# Side-chain swaps in an antibody against a bacterial AIG2-like protein

The starting design is an antibody Fv that sits against strands and adjoining loops of its target, a bacterial gamma-glutamylcyclotransferase AIG2-like domain-containing protein. All structures and binding changes here are computed predictions, not experimental observations.

Starting design: VH: QVQLQESGPGLVKPSETLSLTCTVSGFSVSDHAWHWVRQAPGKGLEWLGVIQKSGSTKYNTPFTSRLTISVDTSKNQFSLKLSSVTAADTAVYYCARLKSSEDQHWGQGTLVTVSS VL: EIVLTQSPDFQSVTPKEKVTITCRASQSVYDILHWYQQKPDQSPKLLIKHASTLLSGIPSRFSGSGSGTDFTLTINSLEAEDAATYYCQQRYSYPFTFGQGTKLEIK

Target: MYYFAYGSNLNQKQMKERCPDGKPLFTTVLPNYKLVFAGWSRQWRGGVASIKSLRGDRVRGAIYEVTESCLQRLDRYESGYSRLNVTVFGEDDEPIEAITYVKDGKLEDAAPSKDYLAVIQQGLRDWRLF

Modelled complex:
């Protein structure tokens, strides 16, 4: 099964620690969503990455091949998020059915911490997503 | 310059296997996804399937038991095999790279007639 | 499977007139809907991607609109070279599907 990461789980070191059997595959795009930073994370002490619908916008991210047991492990790290089935698109516009996480409840914008951004920025470098 | 060229027999007997090859120049066949599309005479376009960069295949529902798409990296080619053909499989067959970001690349099409 | 139904199947039109072709999807494809032009004995040519984005080199008289299930291709001032068959295609989910086509002829 496929997992679409767009936030801190882009960081492959973090993802390996959370989901040891997860296999990094390739970059993809989730159309008609935008990336937001919202809510509050006790772990990160700031807003955390989520997505919300926005026609015409897109979210860049990456696909991991994962097991259900991996997703159950990720569920524990994604407290306050729910699973969402999405269609993301690969290099040659191939549609890929994937699971991602979206922050529960009404999303109020909140600035992410420097530590959280650093993890995401390394994830972007890991995938050459600059 | 990227070019795709279909080749194979123009006539295939009923119940036999239709076999076509697409020769790719300008790209490595291993770097992209490759599609087959057909068009029966006087009819619309029908997507048959794709072989993805990973080597994974997706086929249109009516063809899942009869269609095989494969890649030959040594010849820079990809191919279509359609088994157990009938007259309903008579069509112009196109190979294509269907990327939507820029130019798409299509072969010129080759007519395959299924007849006794 | 997502069925695309085009309208009309055929239209005979006078040069310089506005032409509208519709495509209806059996379920939402969001904006992952493309328009192709095919002239006799030629391969299809992509005109518009993602419902409304015109490809480089395509004349500005072509435009596309819509999202979800209802889509429109418009040719604002028809030229003689626009006589062709037009297809919508969805690439939101496998299997990819085309509409049945709309043939435009010049009067």

Numbering runs sequentially along each chain, without an antibody scheme. VH faces an acidic stretch of the target, Glu91 to Glu94, where VH Lys53 forms a salt bridge and VH Ala33, Gln52 and Ser100 form hydrogen bonds. VL covers target Thr87, Phe89 and Pro95, and its framework reaches target Arg55. Each variant is built on and compared with the template, meaning the best design so far.

## VL Tyr92Gln

Q: VL Tyr92, in CDR-L3, rests against target Thr87 and Phe89. Is glutamine predicted to be a help, a hindrance or neither for binding?

A: A help, and this variant becomes the template. Glutamine gives up target Phe89 but stays against Thr87 and hydrogen-bonds to it. An amide probably suits that threonine's hydroxyl better than a large ring does.

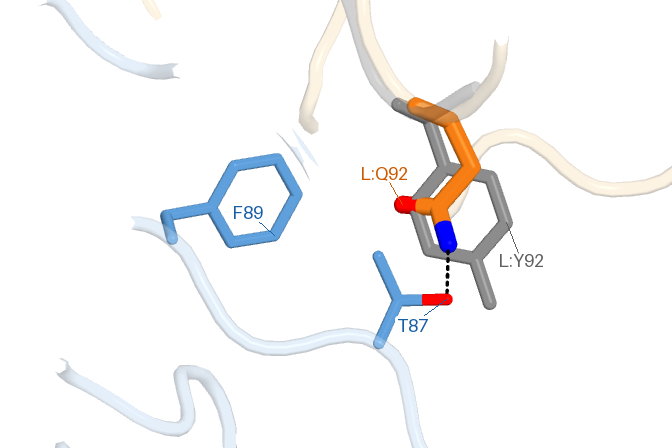
VL Tyr92Gln beside target Thr87 and Phe89, with the old side chain gray, the new one orange and target residues blue. In every panel, a dashed line is a polar contact in that particular model; only those that persist from model to model count as bonds in the text.

## VH Ser101Arg

Q: VH Ser101, in CDR-H3, grazes target Asp93. Should the arginine variant be expected to gain binding?

A: No, the predicted effect is neutral, so the template stands. Arginine forms a salt bridge with target Asp93 and hydrogen-bonds to the backbone of Gly90 and Glu91. Repulsion from nearby target Arg58 may cancel those gains.

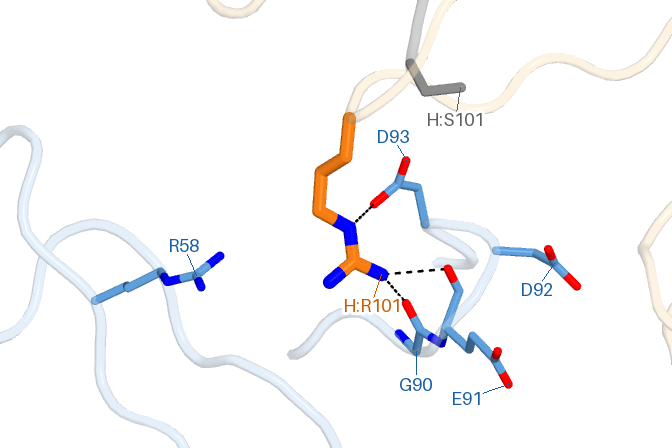
VH Ser101Arg with target Arg58 and Gly90 through Asp93.

## VL Tyr94Trp

Q: VL Tyr94, in CDR-L3, lies against target Pro95. With tryptophan, does the modelled binder become less sticky?

A: No, it is predicted to be about equally sticky, and tyrosine stays. Tryptophan touches target Glu94 and Pro95 and hydrogen-bonds to the proline's backbone. Either aromatic side chain seems to offer proline an adequate face.

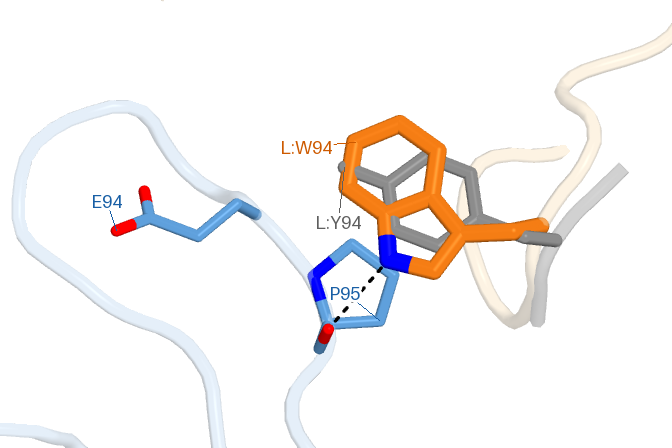
VL Tyr94Trp with target Glu94 and Pro95.

## VL Tyr94Ser

Q: With serine replacing that ring against target Pro95, would the variant be expected to bind better or worse than the template?

A: Far worse, by prediction. No reliable pose emerges, so the new contacts are unknown. Serine retains a hydroxyl, which suggests that the missing ring is what matters.

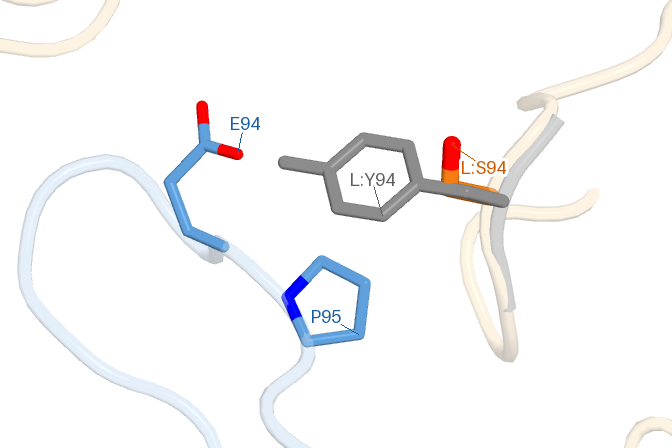
VL Tyr94Ser laid onto the template's pose, with target Glu94 and Pro95.

## VL Asp31Phe

Q: VL Asp31, in CDR-L1, hydrogen-bonds to target Asn32. Is complex formation predicted to be favored or disfavored by phenylalanine?

A: Strongly disfavored, and the variant cannot be placed with confidence. A bulky side chain without charge or hydrogen-bonding groups probably fits this polar spot poorly.

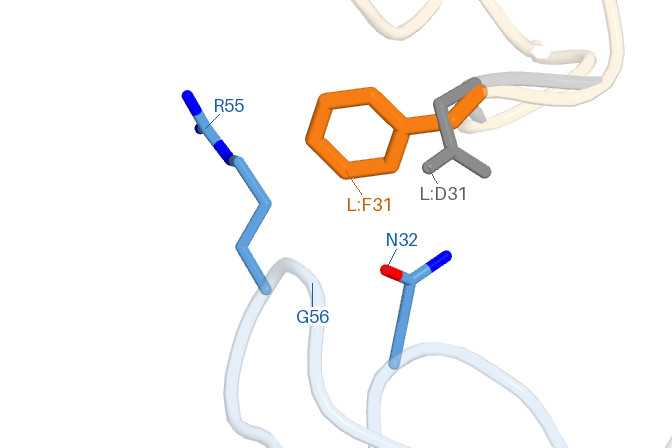
VL Asp31Phe laid onto the template's pose, with target Asn32, Arg55 and Gly56.

## VH Lys99His

Q: VH Lys99, in CDR-H3, leans on target Asp92. In which direction does histidine shift predicted affinity?

A: Neither direction, so lysine stays. Histidine keeps that contact and adds a hydrogen bond to the backbone of target Glu91, apparently for little net benefit.

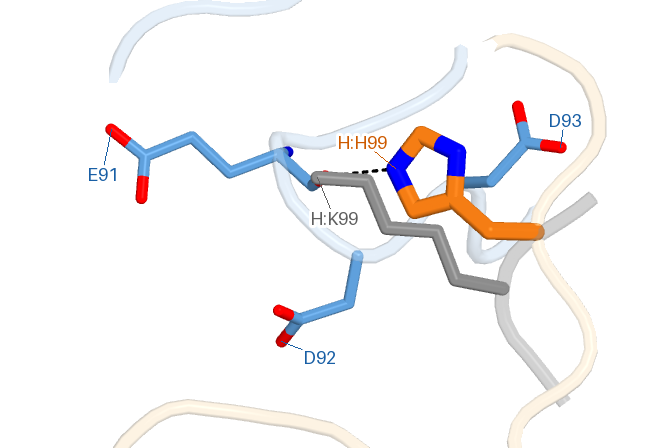
VH Lys99His with target Glu91, Asp92 and Asp93.

## VL Tyr94Gly

Q: VL Tyr94 covers target Pro95. What is the computed verdict on glycine: help, hindrance or neither?

A: A large hindrance, with no trustworthy pose. Glycine removes the side chain and may loosen the loop. As with serine, the likely cost is leaving the proline without an aromatic partner.

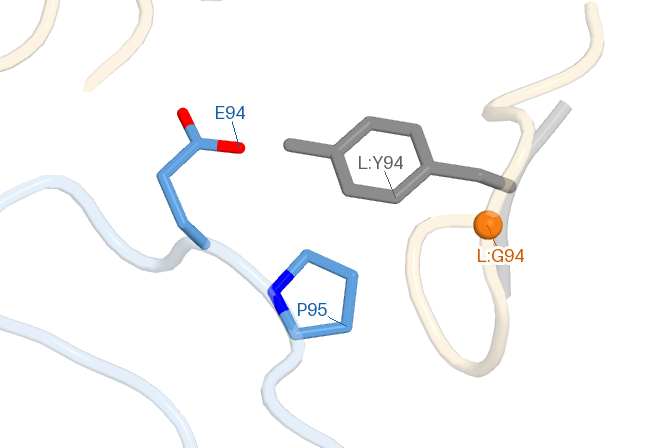
VL Tyr94Gly with target Glu94 and Pro95.

## VL Gln92Asp

Q: VL Gln92 touches and hydrogen-bonds to target Thr87. Should the aspartate swap count as a predicted gain in binding?

A: No, it is a large predicted loss, and the pose is uncertain. Aspartate may be too short for the same bond, and its negative charge may be unwelcome near an acidic surface.

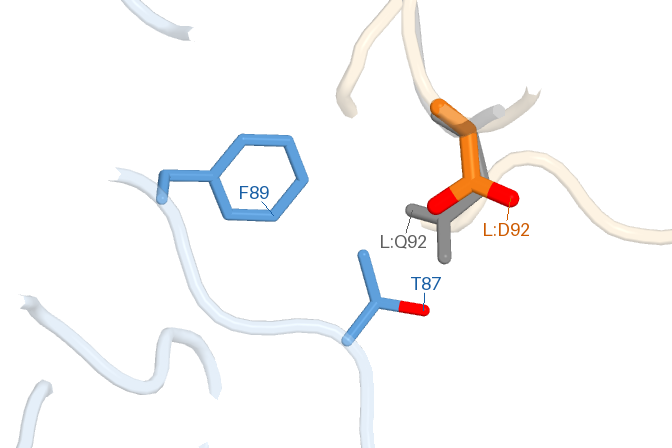
VL Gln92Asp laid onto the template's pose, with target Thr87 and Phe89.

## VL Gln92Thr

Q: If threonine replaces the same glutamine at target Thr87, does the modelled binder become less sticky?

A: Yes, it is predicted to be less sticky. Threonine contacts target Phe89 instead, and the pose shifts. VH Ala33 loses target Asp92, VH Lys99 replaces VH Lys53 in the salt bridge to target Glu91, and VL Tyr30 meets target Pro31 and Phe89. Threonine is neutral and polar too, so glutamine's reach probably matters.

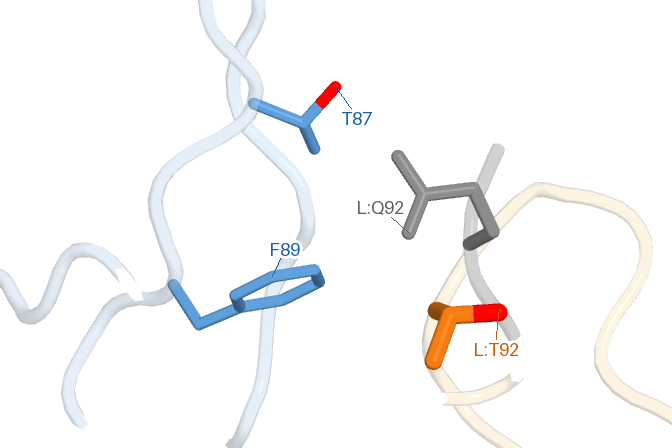
VL Gln92Thr with target Thr87 and Phe89.

## VL Arg91Tyr

Q: VL Arg91, in CDR-L3, hydrogen-bonds to the backbone of target Asp92. Is the tyrosine variant expected to bind better or worse?

A: Worse than the template, in the prediction. Tyrosine lies against target Phe89 and Asp93 but lacks that bond. Losing a positive charge beside the acidic stretch may be the main cost.

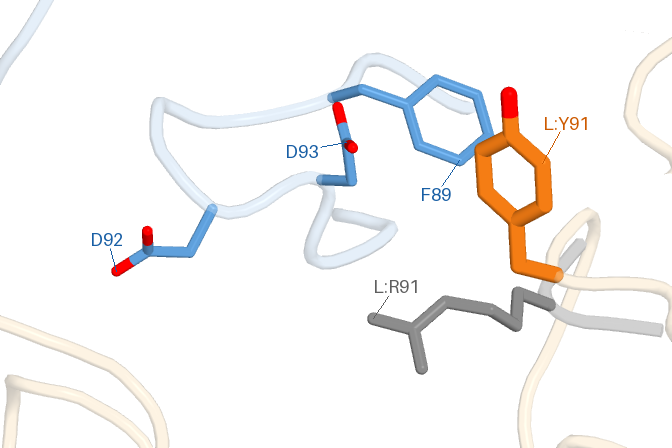
VL Arg91Tyr with target Phe89, Asp92 and Asp93.

## VH Lys99Tyr

Q: VH Lys99 contacts target Asp92. Does tyrosine favor or disfavor the modelled complex?

A: Neither, and the template is unchanged. Tyrosine also rests on target Asp92, which gains a hydrogen bond from VH His32. Since lysine, histidine and tyrosine fare alike, charge seems dispensable here.

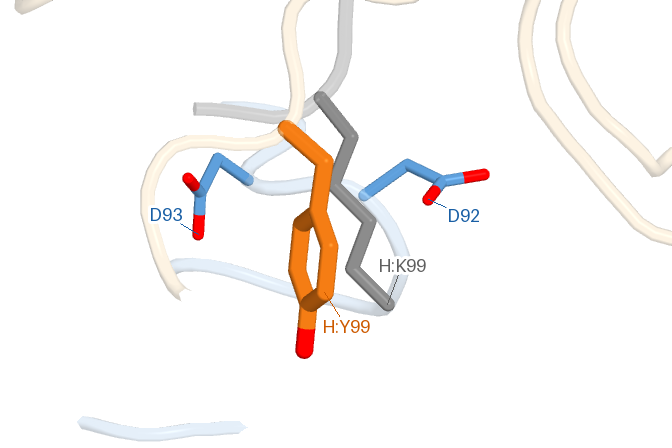
VH Lys99Tyr with target Asp92 and Asp93.

## VL Asp31Ser

Q: VL Asp31 has a hydrogen bond to target Asn32. Which way does serine move predicted affinity?

A: Sharply downward. Serine keeps the bond, and VH His32 gains one to target Asp92, so the contacts do not explain the drop. Both swaps at this position remove a negative charge, which may be the important feature.

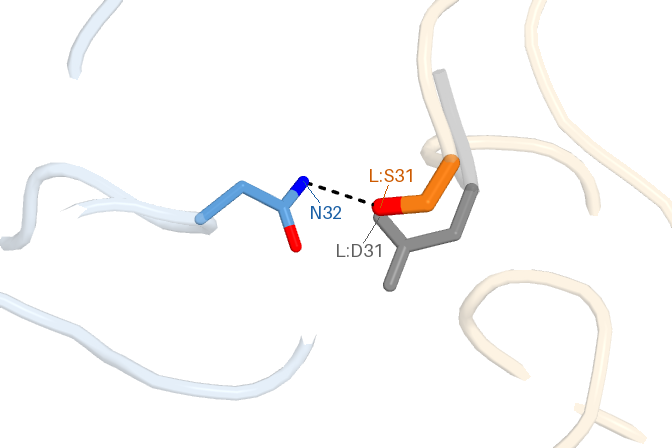
VL Asp31Ser with target Asn32.

## VH Asp31Tyr

Q: VH Asp31, in CDR-H1, only brushes target Glu91. Is tyrosine a predicted help, a hindrance or neither?

A: Neither, really, and aspartate stays. Tyrosine makes only glancing contact with target Asp92, so this position is probably too peripheral to matter much.

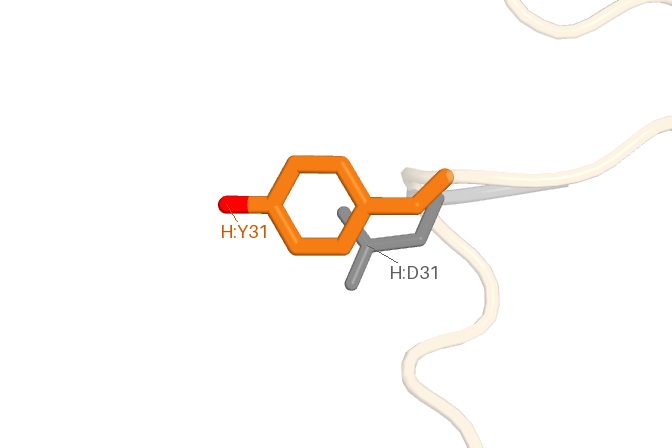
VH Asp31Tyr, with no target residue close enough to be drawn.

## VL Tyr30Arg

Q: VL Tyr30, in CDR-L1, lightly touches target Asn32. Should the arginine variant be expected to gain binding?

A: No, it is predicted to lose binding. Arginine contacts target Val86 and hydrogen-bonds to Thr87 and the backbone of Asn85. Elsewhere, VL Gly66 gains a backbone bond to target Arg55, while VH Lys99 leaves target Asp92. The added bonds may not repay the cost of taking arginine out of water.

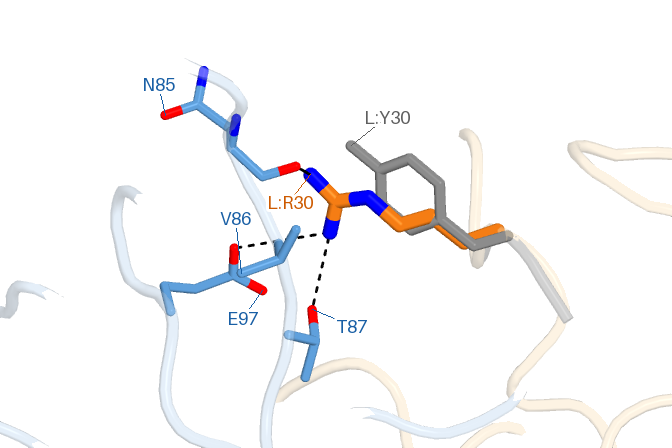
VL Tyr30Arg, with the template laid onto the new pose, beside target Asn85, Val86, Thr87 and Glu97.

## VL Ile32Trp

Q: VL Ile32, in CDR-L1, sits against target Phe89. Does tryptophan make the modelled binder less sticky?

A: Yes, less sticky is the prediction. Tryptophan touches target Phe89 and Asp93, but VL Gln92 loses its hydrogen bond to target Thr87. The extra bulk probably disturbs that pairing.

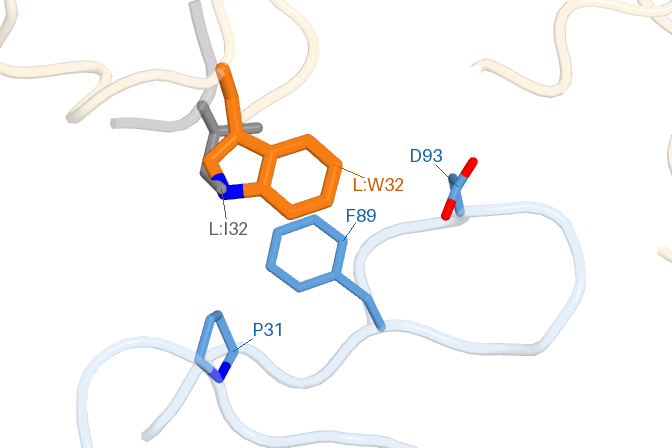
VL Ile32Trp with target Pro31, Phe89 and Asp93.

## VL Arg91Lys

Q: VL Arg91 bonds to the backbone of target Asp92. Is the lysine variant expected to bind better or worse than the template?

A: Better, by prediction, and it becomes the template. Lysine only skims target Phe89, Asp92, Asp93 and Pro95, so its own contacts do not explain the gain. VH His32 now touches and hydrogen-bonds to target Asp92, VH Ala33 shifts its packing from target Asp92 to Glu94, and VH Ser100 loses a hydrogen bond to target Asp93. A slimmer positive side chain may let VH settle more favorably.

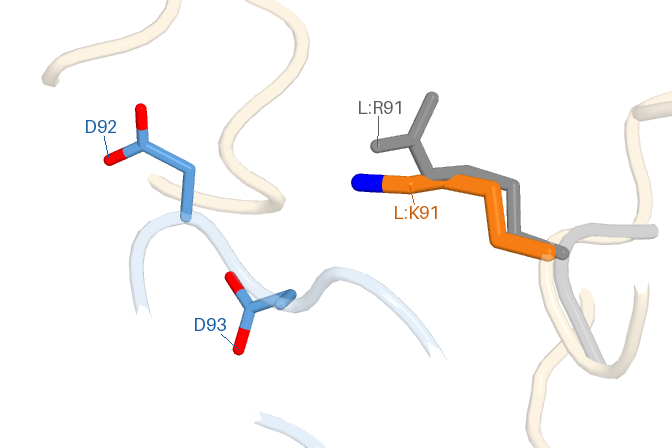
VL Arg91Lys with target Asp92 and Asp93.

## The resulting design and what the target wants

The best design carries VL Tyr92Gln and VL Arg91Lys. Its interface is modelled with confidence, and it is predicted to bind far better than the start.

Final design: VH: QVQLQESGPGLVKPSETLSLTCTVSGFSVSDHAWHWVRQAPGKGLEWLGVIQKSGSTKYNTPFTSRLTISVDTSKNQFSLKLSSVTAADTAVYYCARLKSSEDQHWGQGTLVTVSS VL: EIVLTQSPDFQSVTPKEKVTITCRASQSVYDILHWYQQKPDQSPKLLIKHASTLLSGIPSRFSGSGSGTDFTLTINSLEAEDAATYYCQQKQSYPFTFGQGTKLEIK

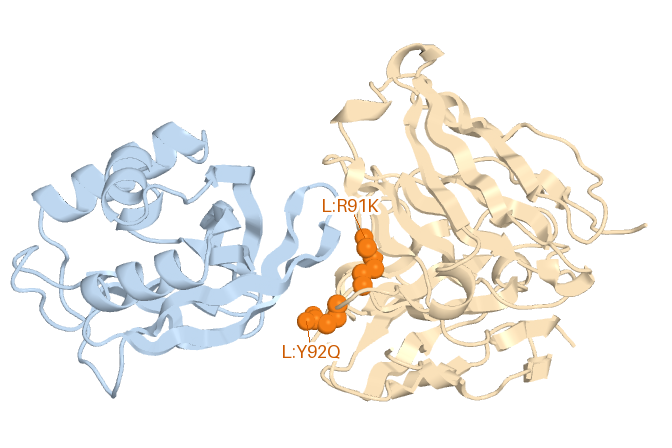
The whole final complex, with the target pale blue, the binder pale orange and the side chains changed by VL Tyr92Gln and VL Arg91Lys as orange spheres.

The predictions favor meeting target Glu91 to Glu94 with hydrogen bonds and well-placed positive charges. In the final model, VH Lys53 and Arg97 supply salt bridges, while VH His32, Ala33, His35 and Ser100 supply hydrogen bonds, though no swap tests these positions. The swaps at VH 31, 99 and 101 change little.

On VL, the predictions favor aspartate at 31 by target Asn32, compact hydrophobic isoleucine at 32 on target Phe89, lysine at 91, and a long neutral amide at 92 for target Thr87. They also favor an aromatic ring at VL 94, which joins VL Phe96 on target Pro95. They disfavor removing that ring, replacing VL Asp31, shortening VL Gln92, putting bulky rings at VL 32 or 91, and placing arginine at VL 30. Extra contacts alone are a poor guide to predicted binding.